The starting design was a 69-residue minibinder whose two helices lay against a polyketide cyclase from Actinomycetota, covering a largely hydrophobic helix and a neighbouring loop and strands.

Target sequence: MSGVDVERTFTVASTPEGVTEYLRDFARAEQWDPGTVTCTRLDDGPVEVGSRWRNVSTFLGRKTELVYELTRDDASGLRFVGTNDTATSTDDISITAGSAPGTTKISYHAHLDFRGIAKLGAPVAKLALEKLGNDTEKNLIRVLGDVR

Starting binder: NKFERFNELFGELVEGIYEYLERKIREGASDEELEKLYKEARDIIEFARDVFNVLYEDELEERLRRRRQ

Predicted structure:
Amino acid sequence: MSGVDVERTFTVASTPEGVTEYLRDFARAEQWDPGTVTCTRLDDGPVEVGSRWRNVSTFLGRKTELVYELTRDDASGLRFVGTNDTATSTDDISITAGSAPGTTKISYHAHLDFRGIAKLGAPVAKLALEKLGNDTEKNLIRVLGDVR
Amino acid sequence: NKFERFNELFGELVEGIYEYLERKIREGASDEELEKLYKEARDIIEFARDVFNVLYEDELEERLRRRRQ
């Protein structure tokens, strides 16, 4: 296993269609990802597979920039692939109907591959990424609606 | 406990950095490349310090919260 995986599964009080429409535009990460400082669309026009964003975020007080691309947008959910010189992040978001009407089950899986000497830090990074996963889950539940 | 796990991973990180740099020296890395690698290694160590600080802060906050009961 050459990368770091963090996955959270949770239910939100919005329809699958509403969840998908909200998350499709990755610029909205400014609203739900506490680490994102800016996330700026790099293309014009409607969001589609191939659309890209420059994401500037802080992780443990350290500024990081990745360019994300939407690589899957279908009935099962969304995939965003972010890259820079040292790392690749693959965010797979599974979006399915929840058990209660008007709700959605989300499985958010982030896989990070580090390159070069940065790979040595990956196991330590895992410890902090689990905490970020908790915060992201809480924020997405809030932004996409409360689950009672 | 998560601090014990951190100590294990930090030891592996330090050992890994040493082995990585030694291998690059054996492979004939230039002085410029080695200087860059040392800077990157320091950045990784500082990152690990930041992870420790976050873990410690969470533990302290949880302990203080329980004491307020």
């Amino acid at each position: 296993m050459s990368g770091v995986d963090v996955e959270r599964t949770f239910t939100v009080a919005s329809t699958p269609e509403g969840v998908t429409e909200y998350l499709r535009d990755f610029a909205r990460a400014e609203q739900w990802d506490p680490g994102t400082v800016t996330c700026t669309r790099l293309d014009d026009g409607p969001v589609e597979v191939g659309s890209r964003w420059r994401n500037v975020s802080t992780f443990l007080g350290r500024k990081t920039e990745l360019v994300y691309e939407l690589t899957r947008d279908d009935a099962s959910g969304l995939r965003f692939v972010g890259t820079n010189d040292t790392a690749t992040s693959t965010d797979d978001i599974s979006i399915t109907a929840g058990s209660a009407p008007g709700t959605t089950k989300i499985s958010y899986h982030a896989h990070l591959d580090f390159r070069g000497i940065a790979k040595l830090g990956a196991p330590v990074a895992k410890l902090a990424l689990e905490k970020l996963g908790n915060d992201t889950e809480k924020n997405l539940i809030r932004v996409l609606g409360d689950v009672r | 406990n998560k601090f014990e796990r951190f100590n294990e991973l930090f030891g592996e990180l330090v050992e890994g950095i040493y082995e990585y740099l030694e291998r690059k020296i054996r492979e004939g890395a230039s002085d410029e490349e080695l200087e860059k690698l040392y800077k990157e290694a320091r950045d990784i160590i500082e990152f690990a310090r930041d992870v420790f600080n976050v873990l410690y802060e969470d533990e302290l906050e949880e302990r203080l919260r329980r004491r307020r009961q």

The target's side of the interface consisted of F59, L60, R62 and the stretch from G116 to K131; all other residues named below are the binder's. The binder's first helix followed that stretch with F6, L9, L13, I17 and Y20. Its second set F47 and V51 between the target's helix and L60, flanked by salt bridges to R62 and K131. Every structure and binding outcome here was computed, and none was measured.

## Step 1: Y20R+R49I+V51A

Y20 rested on G116 and I117, R49 sat near the like-charged R62, and V51 touched L60, V124 and A128. Against the starting baseline, the predicted outcome was a large loss. No reliable pose emerged. Lost packing at 20 and 51 probably outweighed any relief from charge repulsion.

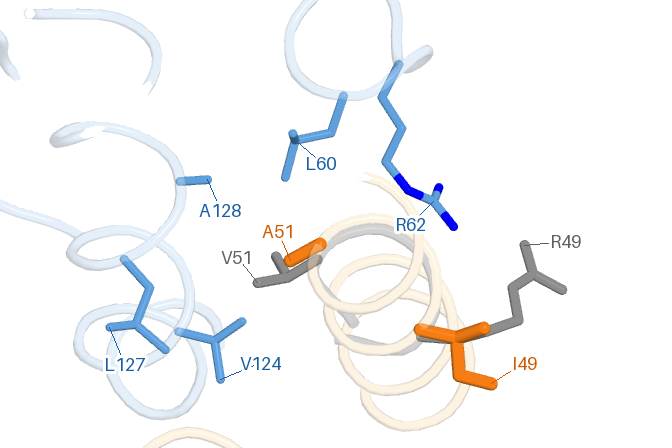
V51A and R49I, with old side chains in gray, new ones in orange, and target L60, R62, V124, L127 and A128 in blue. In every panel, a dashed line is a polar contact in that particular model; the text goes by what most predictions agree on, which may be fewer bonds.

## Step 2: R5G+L9K+V51S

R5 grazed L127, L9 covered P123, V124 and L127, and V51 met V124 from the second helix. With these changes, predicted recognition deteriorated sharply. The binder could not be placed with confidence, plausibly because polar side chains now faced a greasy surface.

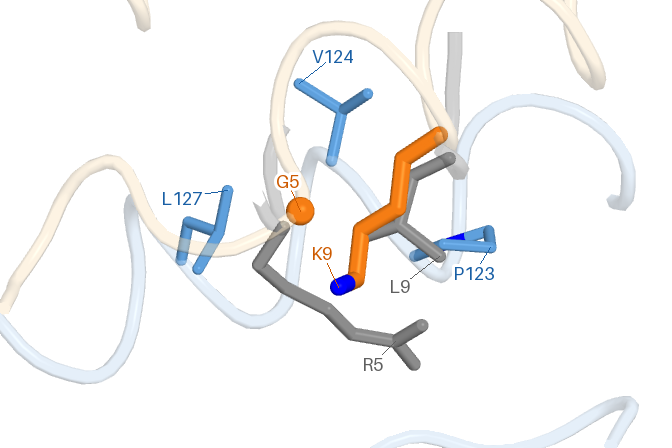
L9K and R5G beside target P123, V124 and L127.

## Step 3: L9W+G16Y+L55K

L9 lay against the target helix, while G16 and L55 only brushed L120 and L127, respectively. I'd call this set a heavy loser for predicted binding. The pose was uncertain, though two large new rings may have crowded the first helix's contact face.

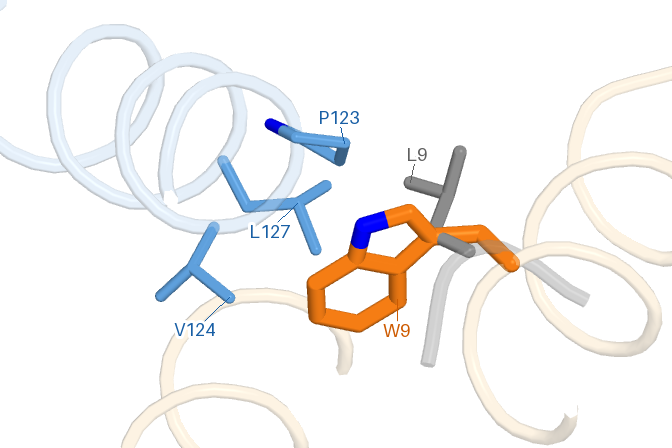
L9W beside target P123, V124 and L127.

## Step 4: L13D+Y20A+E40D

L13 leaned on L120, and both Y20 and E40 on I117. Together, the changes severely impaired modelled binding. No convincing complex formed. Aspartate is costly to bury against leucine, and the shorter side chains probably uncovered I117.

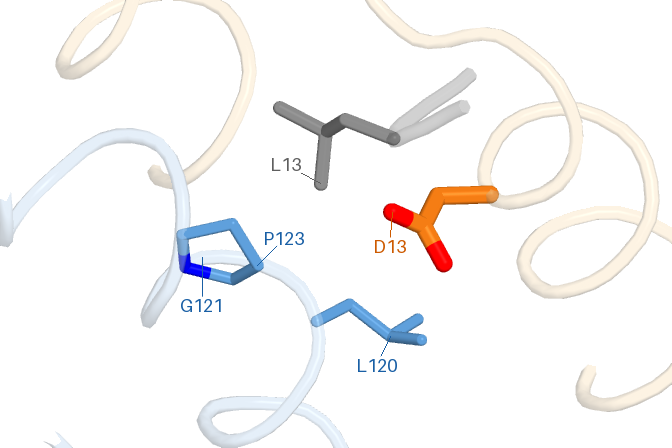
L13D, overlaid on the baseline pose, with target L120, G121 and P123.

## Step 5: F6K+D43G+V54N

F6 contacted V124 and L127, D43 skimmed R62, and V54 met L60 and K131. The computed outcome was a wash, so the baseline stayed. K6 made no lasting contact, N54 only grazed K131, and L9 lost some packing. New contacts from A48 to V124 and F52 to L127 may have compensated.

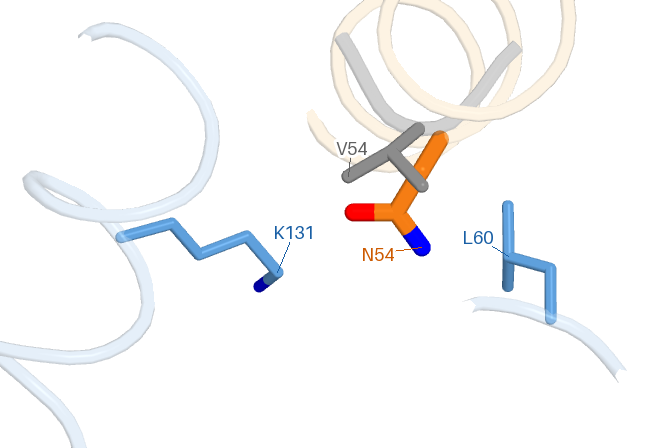
V54N with target L60 and K131.

## Step 6: L37I+A41M+F47G

L37 and A41 lay at the edge of I117, while F47 nestled among F59, L60, R62 and A125. Predicted recognition fell steeply. I37 and M41 stayed peripheral, G47 scarcely reached L60, and D50 lost its salt bridge to R62. Removing the ring is the likeliest cause, although it was not tested alone.

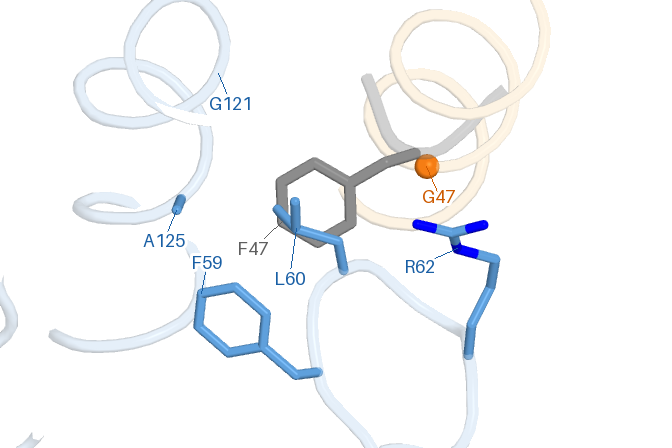
F47G among target F59, L60, R62, G121 and A125.

## Step 7: L13S+F47I+V51I

L13 covered L120, and F47 and V51 spanned the gap between L60 and the target helix. I'd call this a big loser in the predictions. It gave no trustworthy pose. Serine sheds hydrophobic surface, and isoleucine, though greasy, may have fitted the central positions poorly.

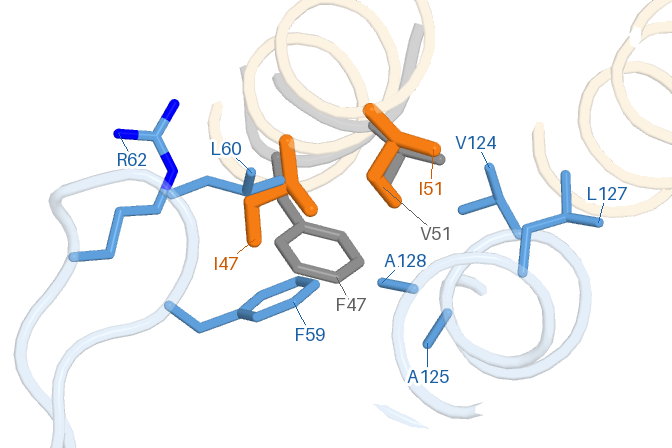
V51I and F47I near target F59, L60, R62, V124, A125 and A128.

## Step 8: L9F+D43E+I44Y

L9 sat on P123, V124 and L127, D43 was just within reach of R62, and I44 pressed on I117. The combination greatly weakened predicted binding. Placement became unreliable, perhaps because aromatic rings were too bulky for one or both aliphatic sites.

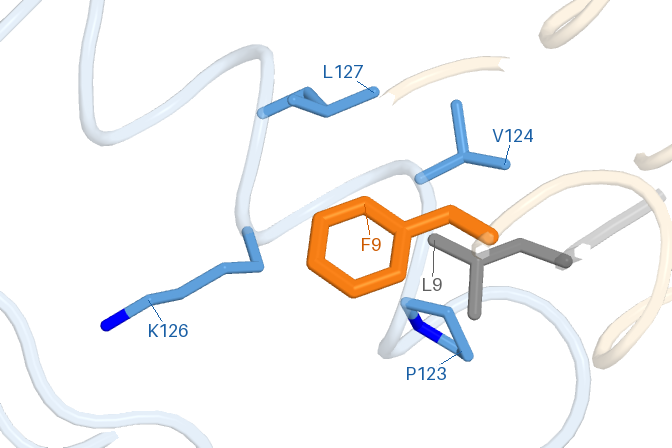
L9F with target P123, V124, K126 and L127.

## Step 9: R5E+G11P+I44L

R5 brushed L127, G11 had no regular partner, and I44 touched I117. The predicted outcome was a gain, and this became the baseline. E5 settled onto L127, L44 kept I117, and Y20 added L120. A subtle repacking may explain it; the contacts reveal no role for P11, a residue that usually strains helices.

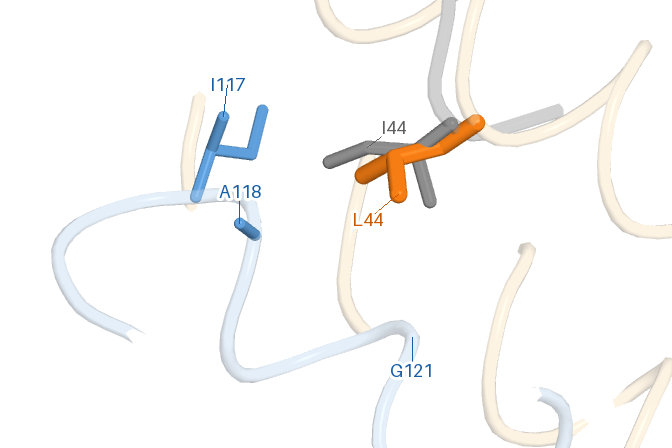
I44L beside target I117, A118 and G121.

## Step 10: K2P+A41G+D43E

K2 lay against L127 and E130, while A41 and D43 skimmed I117 and R62, respectively. Modelled recognition improved, and all three changes were carried forward. P2 only grazed L127, and G41 and E43 remained marginal, so the contacts don't explain the gain.

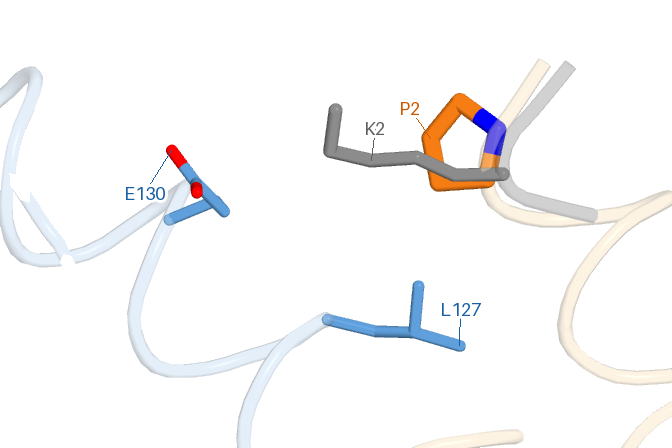
K2P near target L127 and E130.

## Step 11: Y20S+F47L+D58N

Y20 covered G116, I117 and L120, F47 filled the site beside F59, and D58 paired with K131. I'd call these changes a loser for expected binding. S20 kept only glancing contacts, L47 met R62 and G121, and N58 touched K131 without a salt bridge. Smaller side chains and the missing charge probably shared the blame.

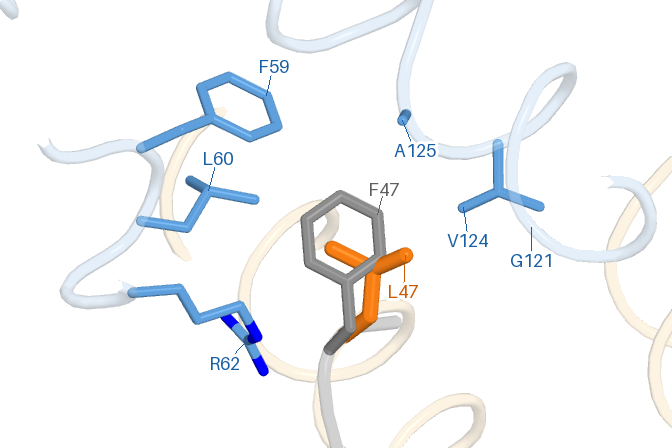
F47L among target F59, L60, R62, G121, V124 and A125.

## Step 12: L9I+L44F+D58Y

L9 contacted P123, V124 and L127, L44 rested on I117 and A118, and D58 bridged to K131. In this binder, the set badly impaired predicted binding. I9 kept its partners and F44 added G121, but Y58 left K131 and F47 lost L60 and A125. Beyond the broken salt bridge, the ring at 44 may have displaced F47.

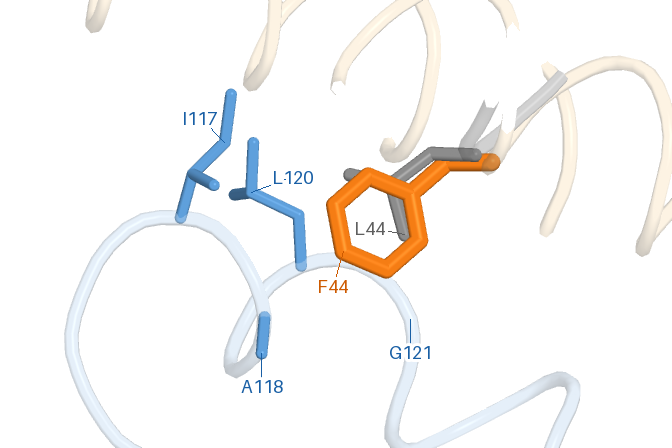
L44F with target I117, A118, L120 and G121.

## Step 13: G16L+L44F+F47H

G16 lightly touched L120, L44 covered I117 and A118, and F47 reached from F59 to A125. Relative to the baseline, the computed result was a large loss. No dependable pose remained. Crowding at 16 or 44 and a more polar ring at 47 are all plausible causes.

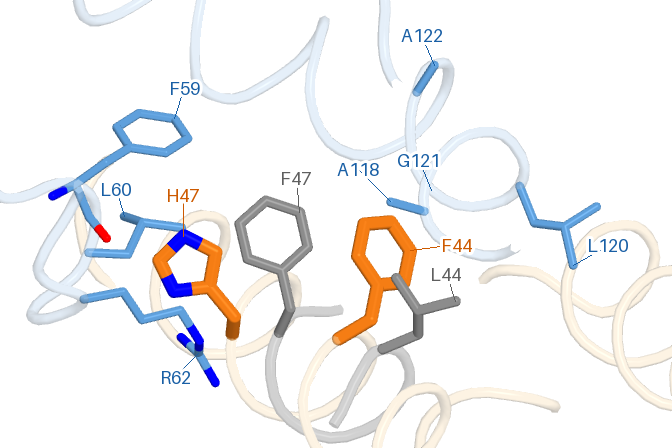
F47H and L44F, overlaid on the baseline pose, near target F59, L60, R62, A118 and G121.

## Step 14: L9Y+Y20H+L55E

L9 and L55 both contacted L127, and Y20 lay over the start of the target helix. Predicted recognition deteriorated drastically. The binder's position was unresolved, possibly because a bulky tyrosine and a charged glutamate disrupted the hydrophobic cluster around L127.

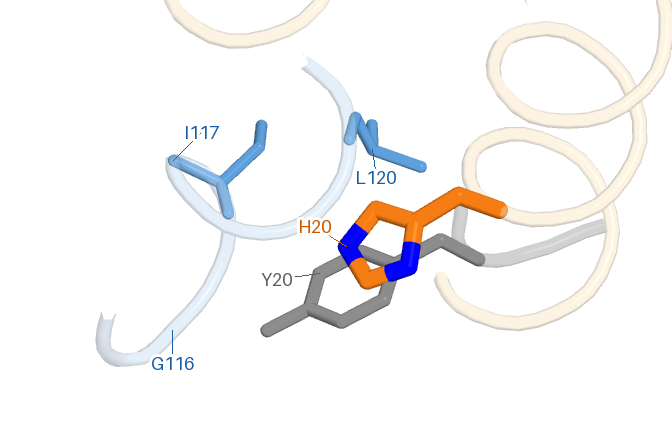
Y20H beside target G116, I117 and L120.

## Step 15: P2L+E5S+E46Q

P2 grazed L127, E5 rested on it, and E46 made a backbone hydrogen bond with R62. I'd call this a loser for modelled binding. L2 gained E130 and K131 and S5 kept L127, but Q46 let go of R62, D50 lost its salt bridge, and F47 slipped off L60. The losses around R62 seem to have mattered more than the new packing.

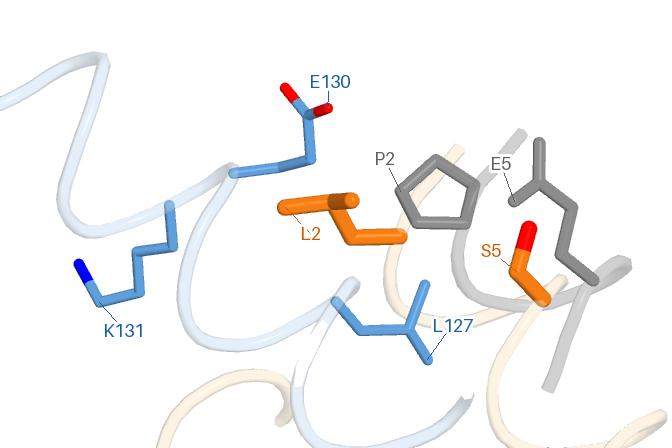
P2L and E5S with target L127, E130 and K131.

## Step 16: F6W+E46D+F52K

F6 touched V124 and L127, E46 hydrogen-bonded with R62, and F52 had no consistent contact. These changes improved predicted binding and formed the new baseline. W6 lay on L127, D46 kept the hydrogen bond, and K52 stayed off the target. L37 now engaged I117 and A48 met V124, suggesting closer seating of the second helix, though no single change can be credited.

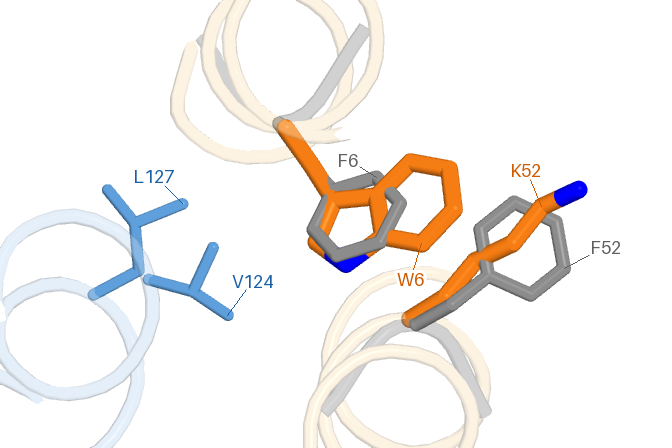
F6W and F52K with target V124 and L127.

## Step 17: E40K+R49K+R63E

E40 leaned on I117, while the binder's R49 and R63 had no stable target partners. The predicted outcome was a wash, and the baseline was kept. D46's hydrogen bond disappeared, but K40 still met I117, suggesting that this contact depends more on the side chain's carbons than its charge.

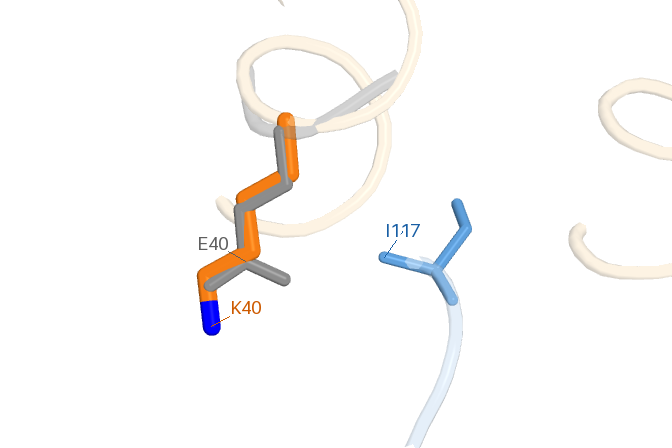
E40K beside target I117.

## Step 18: I25V+D31P+E57R

None of the three original residues consistently touched the target. Computed recognition continued essentially unaltered, and the changes were not retained. The replacements also stayed clear of the interface, which probably explains the tolerance, although D46 again lost its hydrogen bond.

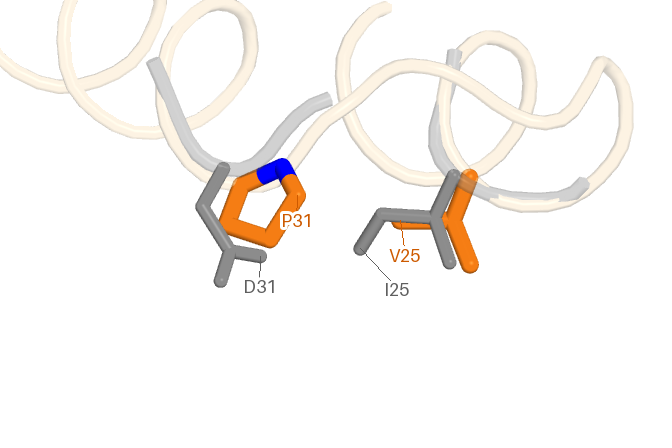
I25V and D31P, with no target residue close enough to draw.

## Step 19: Y20F+E43K+L44F

Y20 covered G116, I117 and L120, E43 skimmed R62, and L44 sat on I117 and A118. I'd call this a major loser for predicted binding. F20 lost G116, K43 brought positive charge near R62, and F44 kept its partners. F47 lost L60, as in step 12, again hinting that a ring at 44 disturbs its neighbour.

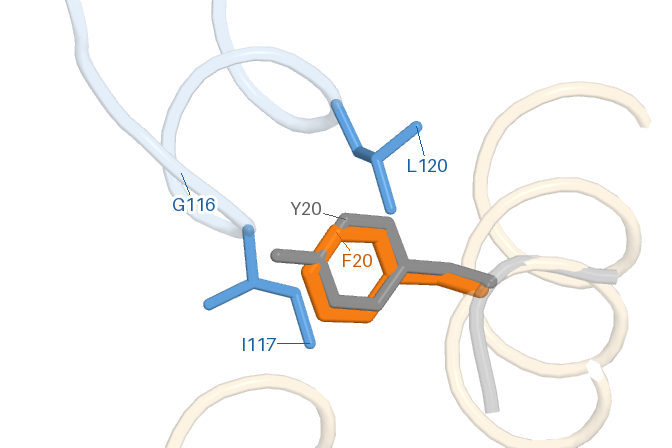
Y20F beside target G116, I117 and L120.

## What this target wants

The best design came from step 16 and was predicted to bind far better than the start. It carried K2P+R5E+F6W+G11P+A41G+D43E+I44L+E46D+F52K.

Final binder: NPFEEWNELFPELVEGIYEYLERKIREGASDEELEKLYKEGRELIDFARDVKNVLYEDELEERLRRRRQ

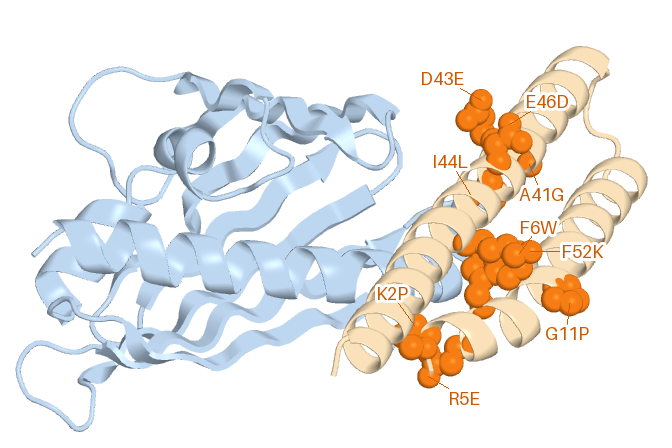
The final complex, with the target in pale blue, the binder in pale orange, and side chains that differ from the start as orange spheres.

Because changes always came in groups, the preferences at individual positions are inferences. The predictions favor a closely fitted hydrophobic centre: phenylalanine at 47 and valine at 51 between the target's L60 and its helix, and leucines at 9 and 13 along that helix. They also favor Y20 and an aliphatic residue at 44 around I117, with W6 and L55 on L127.

At the rim, they favor acidic side chains, with 46 and 50 facing the target's R62 and 58 facing K131. Position 40 and several sites away from the interface tolerated substitution. The things to avoid are replacing F47, shrinking Y20, putting polar residues at 9, 13 or 51, adding aromatic bulk at 9 or 44, and giving up the salt bridges at 50 and 58.